# Side-chain substitutions in a minibinder against an EthD family reductase

The target was an EthD family reductase: MSYIYVVQMNIPAQHEAEFNRVYDTEHVPMLSKVPGVNKVTRYRLEKTNDPKMQTYLAIYEVDSPDIVDSPAWKEAGERGDWAPKIRPHTTERHHSYFKKIP

The starting minibinder was: SEHEAEIAKLKSDIPTLEEIEPFLRARIAAAAAKAAKGSGDAAIELSQLLDDLAVVKFHHKMTKERLVLVKAMLAAGLPPTNN

The two are predicted to dock like this:
């Protein structure tokens, strides 16, 4: 049985370039090594009917919802510049789990 | 040298971390006020911001302590450590 962990957030324009660089070169690679994380894909909002929809989306394909509460996930997520320098500038952070429909 | 490169990075990181903290504290105060008025969204944001602040404070302390250590190692001619 598989799940996706969905992370949505905004970032002020002045931090956007460094946000994308750190996310793609540090944060995603480090989280992709966590056991039970199978694939990570990031997207930028193209169109929406919801004025509150966040601009950035990350989808983590994971074996279970327990993966993102694991010590390995927490350690990997705090490595590099993401947690101390980027994450504090993000806004509207939403986290959701979806179970795959058979 | 490896020491000099690390010192440069640590010196660059410290003011970045120092600027982030008051920014987070202002957002924490705003989120706390909204949460006190019953906003569930603000309560979730407040929890996230408190975690962010704890991480920034920890990294700020560690970065300052590491800078002191690496400067001492450079002055003494000691090799870098991977702590």
């Amino acid at each position: 049985m598989s799940y996706i962990y969905v992370v949505q957030m905004n970032i002020p324009a002045q931090h956007e370039a460094e946000f994308n660089r750190v996310y793609d070169t540090e944060h995603v690679p480090m989280l992709s090594k966590v056991p039970g994380v199978n694939k990570v894909t990031r997207y930028r909002l193209e169109k929406t009917n919801d004025p509150k929809m966040q601009t950035y989306l990350a989808i983590y394909e994971v074996d279970s919802p327990d993966i993102v509460d694991s010590p390995a996930w927490k350690e990997a997520g705090e490595r590099g510049d993401w947690a101390p320098k980027i994450r504090p500038h993000t806004t509207e952070r939403h986290h959701s789990y979806f179970k795959k429909i058979p | 040298s490896e020491h000099e490169a690390e010192i440069a990075k640590l010196k660059s990181d410290i003011p970045t971390l120092e600027e982030i903290e008051p920014f987070l504290r202002a957002r924490i105060a705003a989120a706390a006020a909204k949460a006190a008025k019953g906003s569930g969204d603000a309560a979730i944001e407040l929890s996230q911001l408190l975690d962010d602040l704890a991480v920034v404070k920890f990294h700020h302390k560690m970065t300052k302590e590491r800078l002191v250590l690496v400067k001492a190692m450079l002055a003494a001619g000691l090799p870098p450590t991977n702590n």

All structures and binding effects described here are model predictions, and experiments might show something different.

## Helix 1 along target residues P84 to T90

The first candidate carried R27Q in helix 1 of the binder, where R27 hydrogen-bonded to the backbone of target P88 and T90. Predicted affinity after this substitution turned out far lower than that of the starting design. The variant could not be placed reliably on the target, so its contacts were unknown. Glutamine can donate hydrogen bonds, but it is shorter than arginine and may have been unable to reach the same backbone.

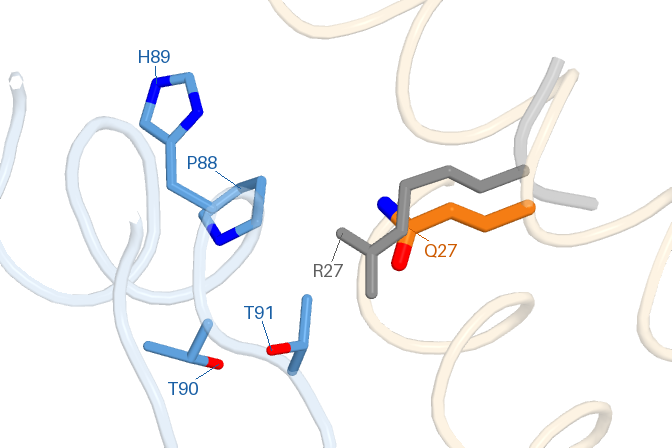
R27Q is shown with the old side chain in gray, the new one in orange, and target P88, H89, T90 and T91 in blue. Only one of the repeated predictions is pictured each time, with dashes for its possible hydrogen bonds; the description keeps to bonds found in a majority of the models.

L17M changed a helix 1 leucine that rested against target P84. The binder with this substitution was predicted to outbind the starting design. M17 lay against the same proline, so no new partner explained the gain, although the flexible, unbranched methionine may have fitted the ring more comfortably. L17M was carried forward in what became the best design so far.

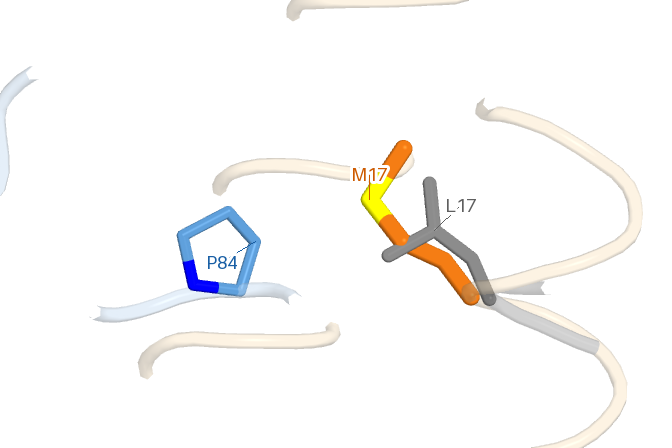
L17M is shown beside target P84.

D13N removed the charge from a helix 1 aspartate that formed a salt bridge with target K85 and lay near the similarly charged target D81. Relative to the best design so far, it made a much poorer binder in the model. N13 still touched K85 and hydrogen-bonded to it. Because asparagine nearly matches aspartate in shape, the result suggested that attraction to the lysine outweighed any repulsion from D81.

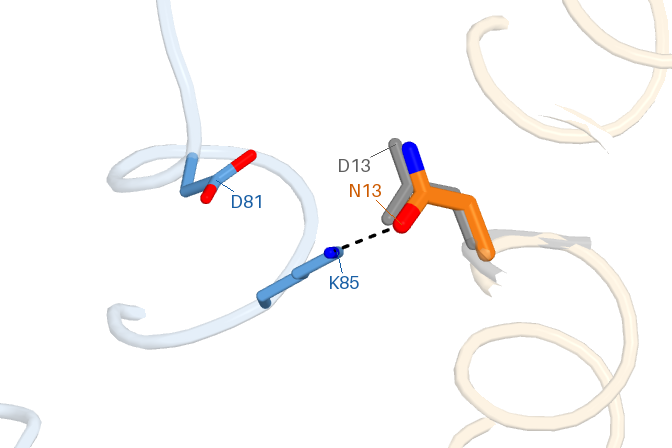
D13N is shown with target D81 and K85.

## The binder's helices and loops

In helix 2, Q48S shortened a glutamine that lay against target R93 and hydrogen-bonded to its backbone. Placed in the best design so far, it shifted predicted binding unfavorably. S48 hydrogen-bonded to R93 but no longer packed against it. Elsewhere, binder M17 lost target P84, while binder I20 gained target H89. The longer glutamine probably helped seat the binder, and it was retained.

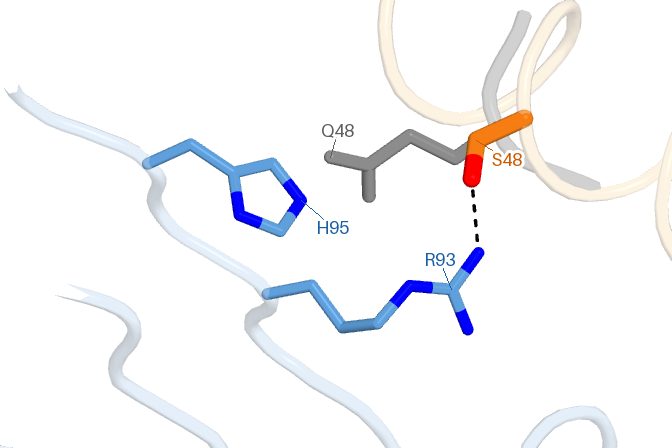
Q48S is shown with target R93 and H95.

L24Y put an aromatic ring in place of the helix 1 leucine that touched target P88. Under this substitution, computed affinity went down sharply. No dependable bound arrangement emerged, so contacts could not explain the loss. One plausible reading was that the space beside the proline accommodated leucine but not the larger, more rigid tyrosine.

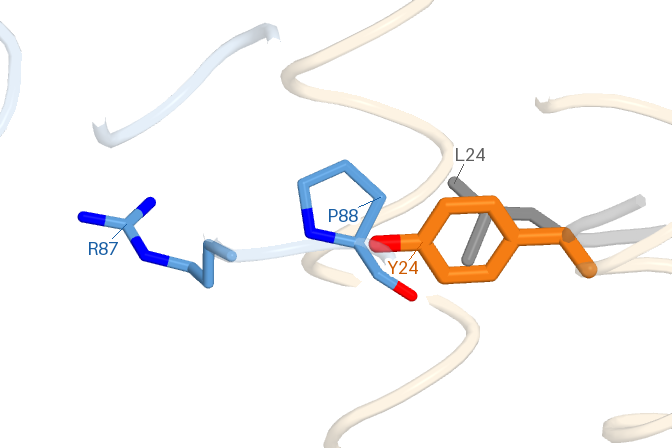
L24Y is shown with target R87 and P88.

T81F altered a binder loop threonine that had no lasting contact with the target. Modelled affinity turned out essentially unchanged. The phenylalanine found no stable partner either, which suggested that added hydrophobic surface offered little at this position. The substitution was not kept.

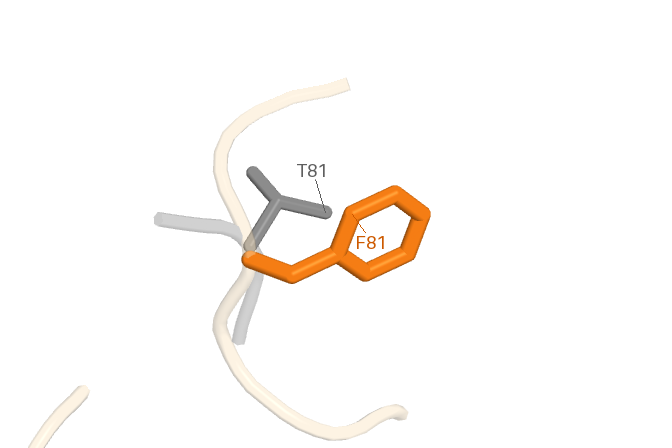
T81F is shown in the binder, with no target residue near enough to draw.

V55S introduced a hydroxyl group into helix 2, where valine had leaned on target A83. The resulting binder was predicted to outbind the best design so far by a wide margin. S55 hydrogen-bonded to target E78 and R87, and binder H59 gained a hydrogen bond to E78, although binder V56 lost contact with target P88. A hydroxyl can both donate and accept hydrogen bonds, which probably suited a site bordered by an acid and a base. V55S was carried forward with L17M.

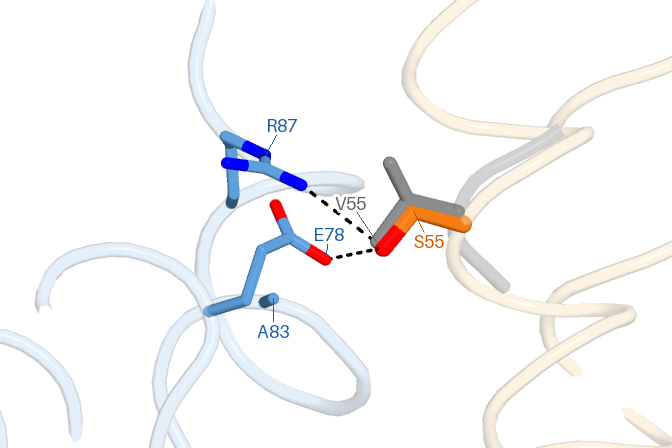
V55S is shown with target E78, A83 and R87.

S39D added a negative charge at a binder loop serine that did not consistently touch the target. Relative to the best design so far, it gave a roughly equivalent binder in the prediction. D39 likewise formed no persistent contact, so its charge was presumably too remote to matter. Serine stayed in place.

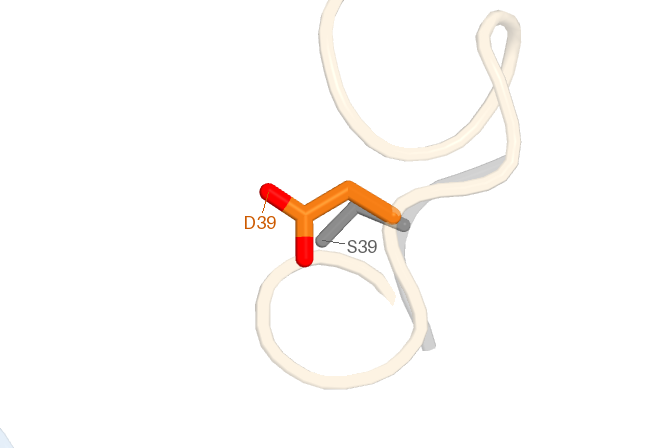
S39D is shown with no target residue within drawing range.

## In and around the charged contacts

D13I placed a branched hydrocarbon at the helix 1 aspartate that paired with target K85 near target D81. In the best design so far, it shifted computed binding strongly for the worse. I13 merely rested against K85. Binder K9 lost its salt bridge to D81, along with its unfavorable proximity to K85, and the salt bridge from binder D52 to target R87 gave way to simple packing. Removing this charge appeared to unsettle ion pairs across the interface.

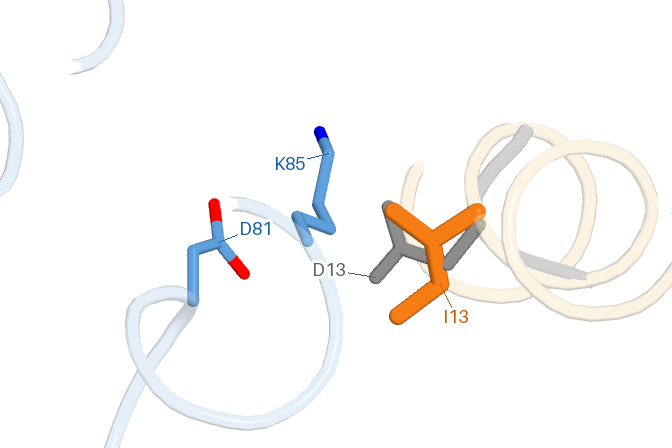
D13I is shown beside target D81 and K85.

D52E lengthened the helix 2 aspartate that formed salt bridges with target R87 and R93. Under this substitution, predicted affinity fell steeply. E52 kept the salt bridges and packed against the arginines, and binder V56 regained target P88. However, binder Q48 stopped packing against R93, and binder H59 lost its hydrogen bond to the backbone of target E78. The extra methylene probably displaced neighboring contacts, so preserving the charge was not enough.

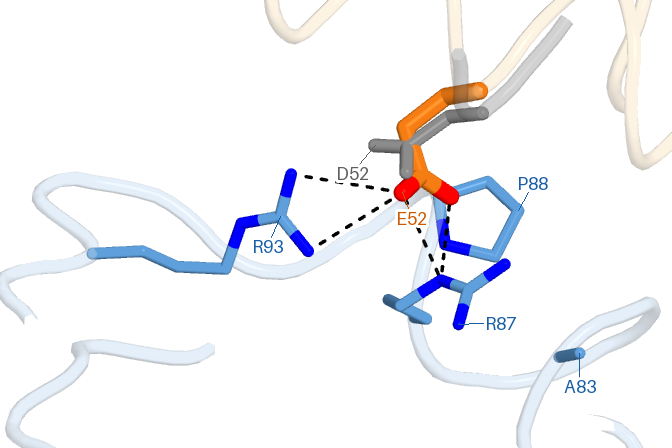
D52E is shown with target A83, R87, P88 and R93.

A8E put an acid at a helix 1 alanine that had no regular partner on the target. Expected affinity afterward proved about the same. Although it sat next to binder K9, E8 did not engage the target, probably because adjacent residues in a helix point in different directions. It was not carried forward.

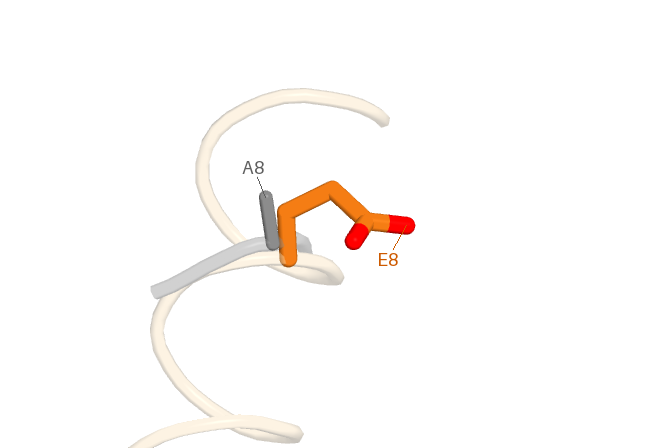
A8E is shown without target residues, none being close enough to draw.

## Backbone contacts and the surface around the target's prolines

R27M exchanged the helix 1 arginine that bonded to the backbone of target P88 and T90 for a long, nonpolar residue. This candidate was predicted to underperform the best design so far by a large margin. M27 made no sustained contact with the target. Methionine offers length and flexibility but no side-chain hydrogen-bond donor, which pointed to the guanidinium group as the useful part of arginine.

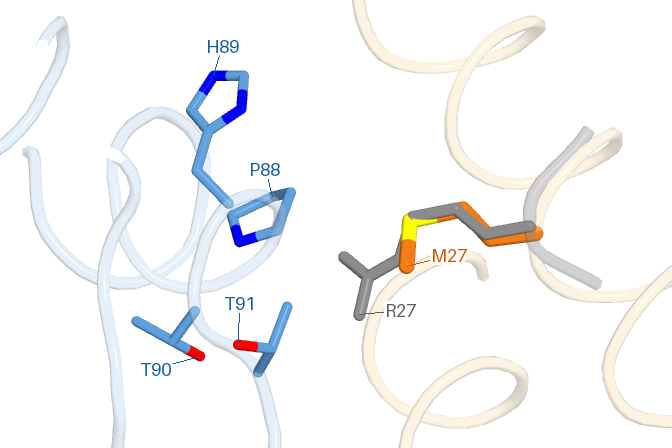
R27M is shown with target P88, H89, T90 and T91.

H59I replaced a helix 2 histidine that touched target P84 and hydrogen-bonded to the side chain and backbone of target E78. The modelled binder was about as good as the best design so far. I59 kept the proline contact without the hydrogen bonds, and binder D13 gained packing against target K85. Either those bonds contributed little or packing made up for them. Histidine was retained.

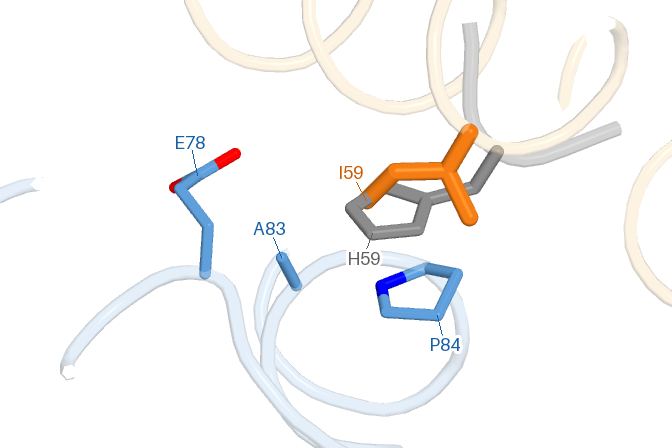
H59I is shown with target E78, A83 and P84.

R27Y set a tyrosine where the binder's arginine reached the backbone of target P88 and T90. Introduced into the best design so far, it moved predicted binding in a strongly unfavorable direction. Y27 found no steady partner. Binder I20 shifted from target K85 to H89 and binder D13 gained packing against K85, while binder F23 and Q48 lost their packing against target H89 and R93, respectively. The rigid ring apparently could not position its hydroxyl to stand in for arginine.

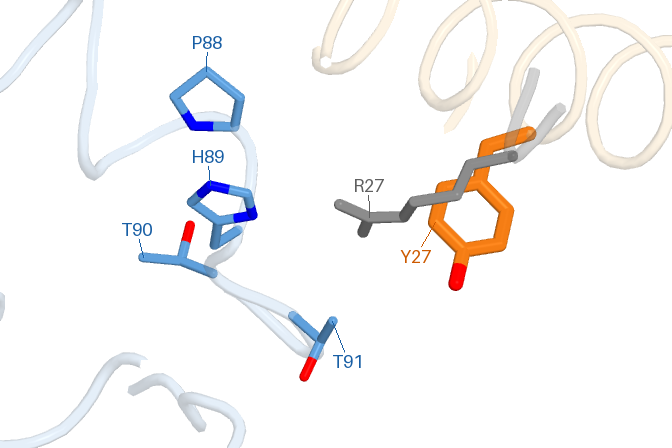
R27Y is shown near target P88, H89, T90 and T91.

D13Y brought an aromatic residue to the binder position that formed a salt bridge with target K85 beside target D81. With it, computed affinity dropped greatly. Y13 lay against K85, and the wider changes repeated those of D13I, including loss of the salt bridges from binder K9 to target D81 and from binder D52 to target R87. Amide, aliphatic and aromatic replacements had fared alike, making the missing negative charge the likely common cause.

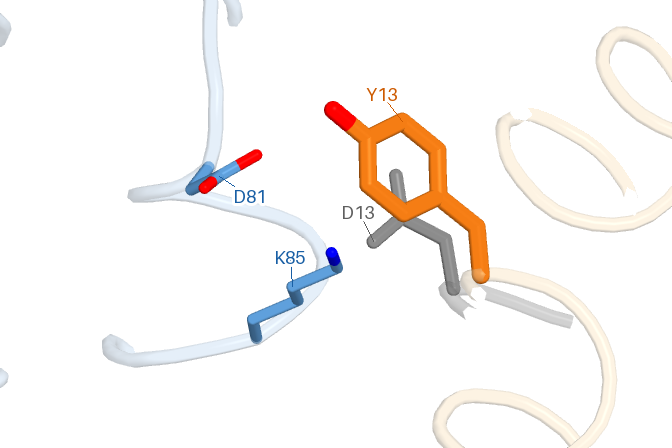
D13Y is shown with target D81 and K85.

I20W enlarged a helix 1 isoleucine that nestled against target K85 and P88. Predicted affinity following the substitution came out far lower. W20 touched P88 and target H89 but no longer K85, and binder D52 traded its salt bridge with target R87 for packing alone. The bulky indole probably could not occupy the isoleucine's space without shifting the binder.

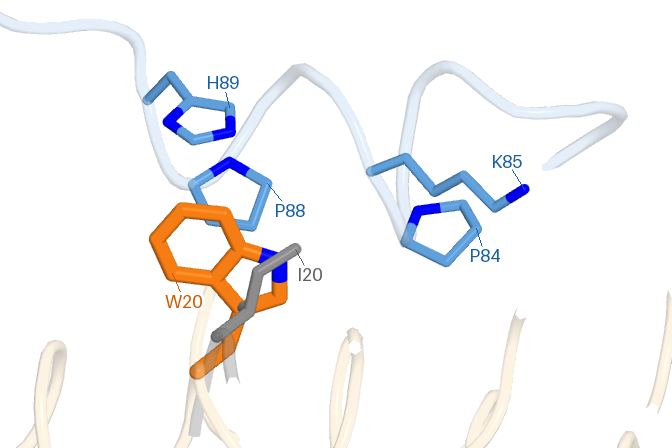
I20W is shown with target P84, K85, P88 and H89.

R27G removed the binder side chain that hydrogen-bonded to the backbone of target P88 and T90. The binder with glycine was predicted to underperform the best design so far. G27 had no stable target contact, and binder F23 lost target H89. The missing hydrogen bonds again offered a likely reason, but the contacts did not explain why this loss was milder than with glutamine, methionine or tyrosine.

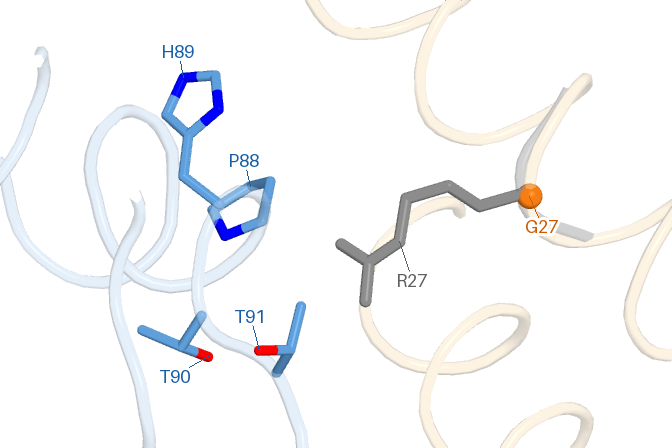
R27G is shown with target P88, H89, T90 and T91.

E21I swapped a helix 1 glutamate, which made no lasting target contact, for a hydrophobic residue. Relative to the best design so far, it made a better binder in the model. I21 did not consistently touch the target either, and the only new contact was packing between binder D52 and target R87. The effect was presumably indirect, and the contacts left its cause unclear. E21I was kept.

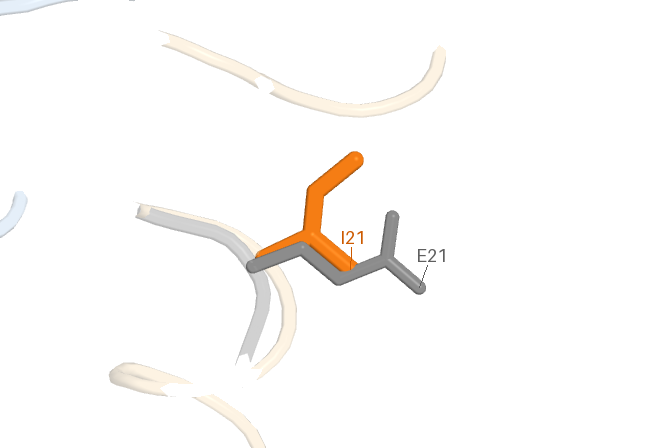
E21I is shown with no target residue close enough to include.

## The interface as a whole

The best design overall combined L17M+E21I+V55S and was predicted to bind far better than the start, with a confidently modelled interface.

Its sequence was: SEHEAEIAKLKSDIPTMEEIIPFLRARIAAAAAKAAKGSGDAAIELSQLLDDLASVKFHHKMTKERLVLVKAMLAAGLPPTNN

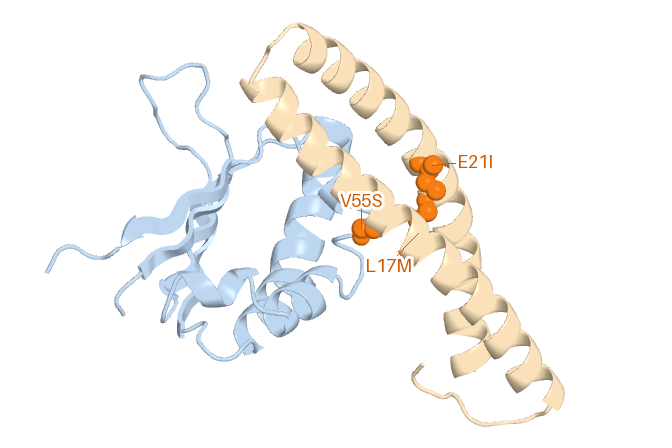
The final complex is shown with the target in pale blue, the binder in pale orange, and the side chains from L17M+E21I+V55S as orange spheres.

The predictions favored a binder that covered target P84 and P88 with medium-sized nonpolar side chains and surrounded them with well-placed polar groups. On binder helix 1, this meant a negative charge at position 13 for target K85 and an arginine at 27 for the backbone of target P88 and T90. Between them, binder M17, I20 and L24 supplied the packing against the prolines. Isoleucine was also preferred to glutamate at binder position 21, despite having no steady partner.

On binder helix 2, the predictions favored glutamine over serine at 48 against target R93, the short acid aspartate at 52 for target R87 and R93, and a small hydroxyl at 55 for target E78 and R87. That serine gave the largest computed gain of any single substitution. Binder position 59 accepted either histidine or isoleucine against target P84, and the substitutions tried at binder positions 8, 39 and 81 made little difference.

The binder changes to avoid, according to the predictions, were neutralizing D13, replacing R27, shortening Q48, lengthening D52, and putting large aromatic rings at positions 20 or 24.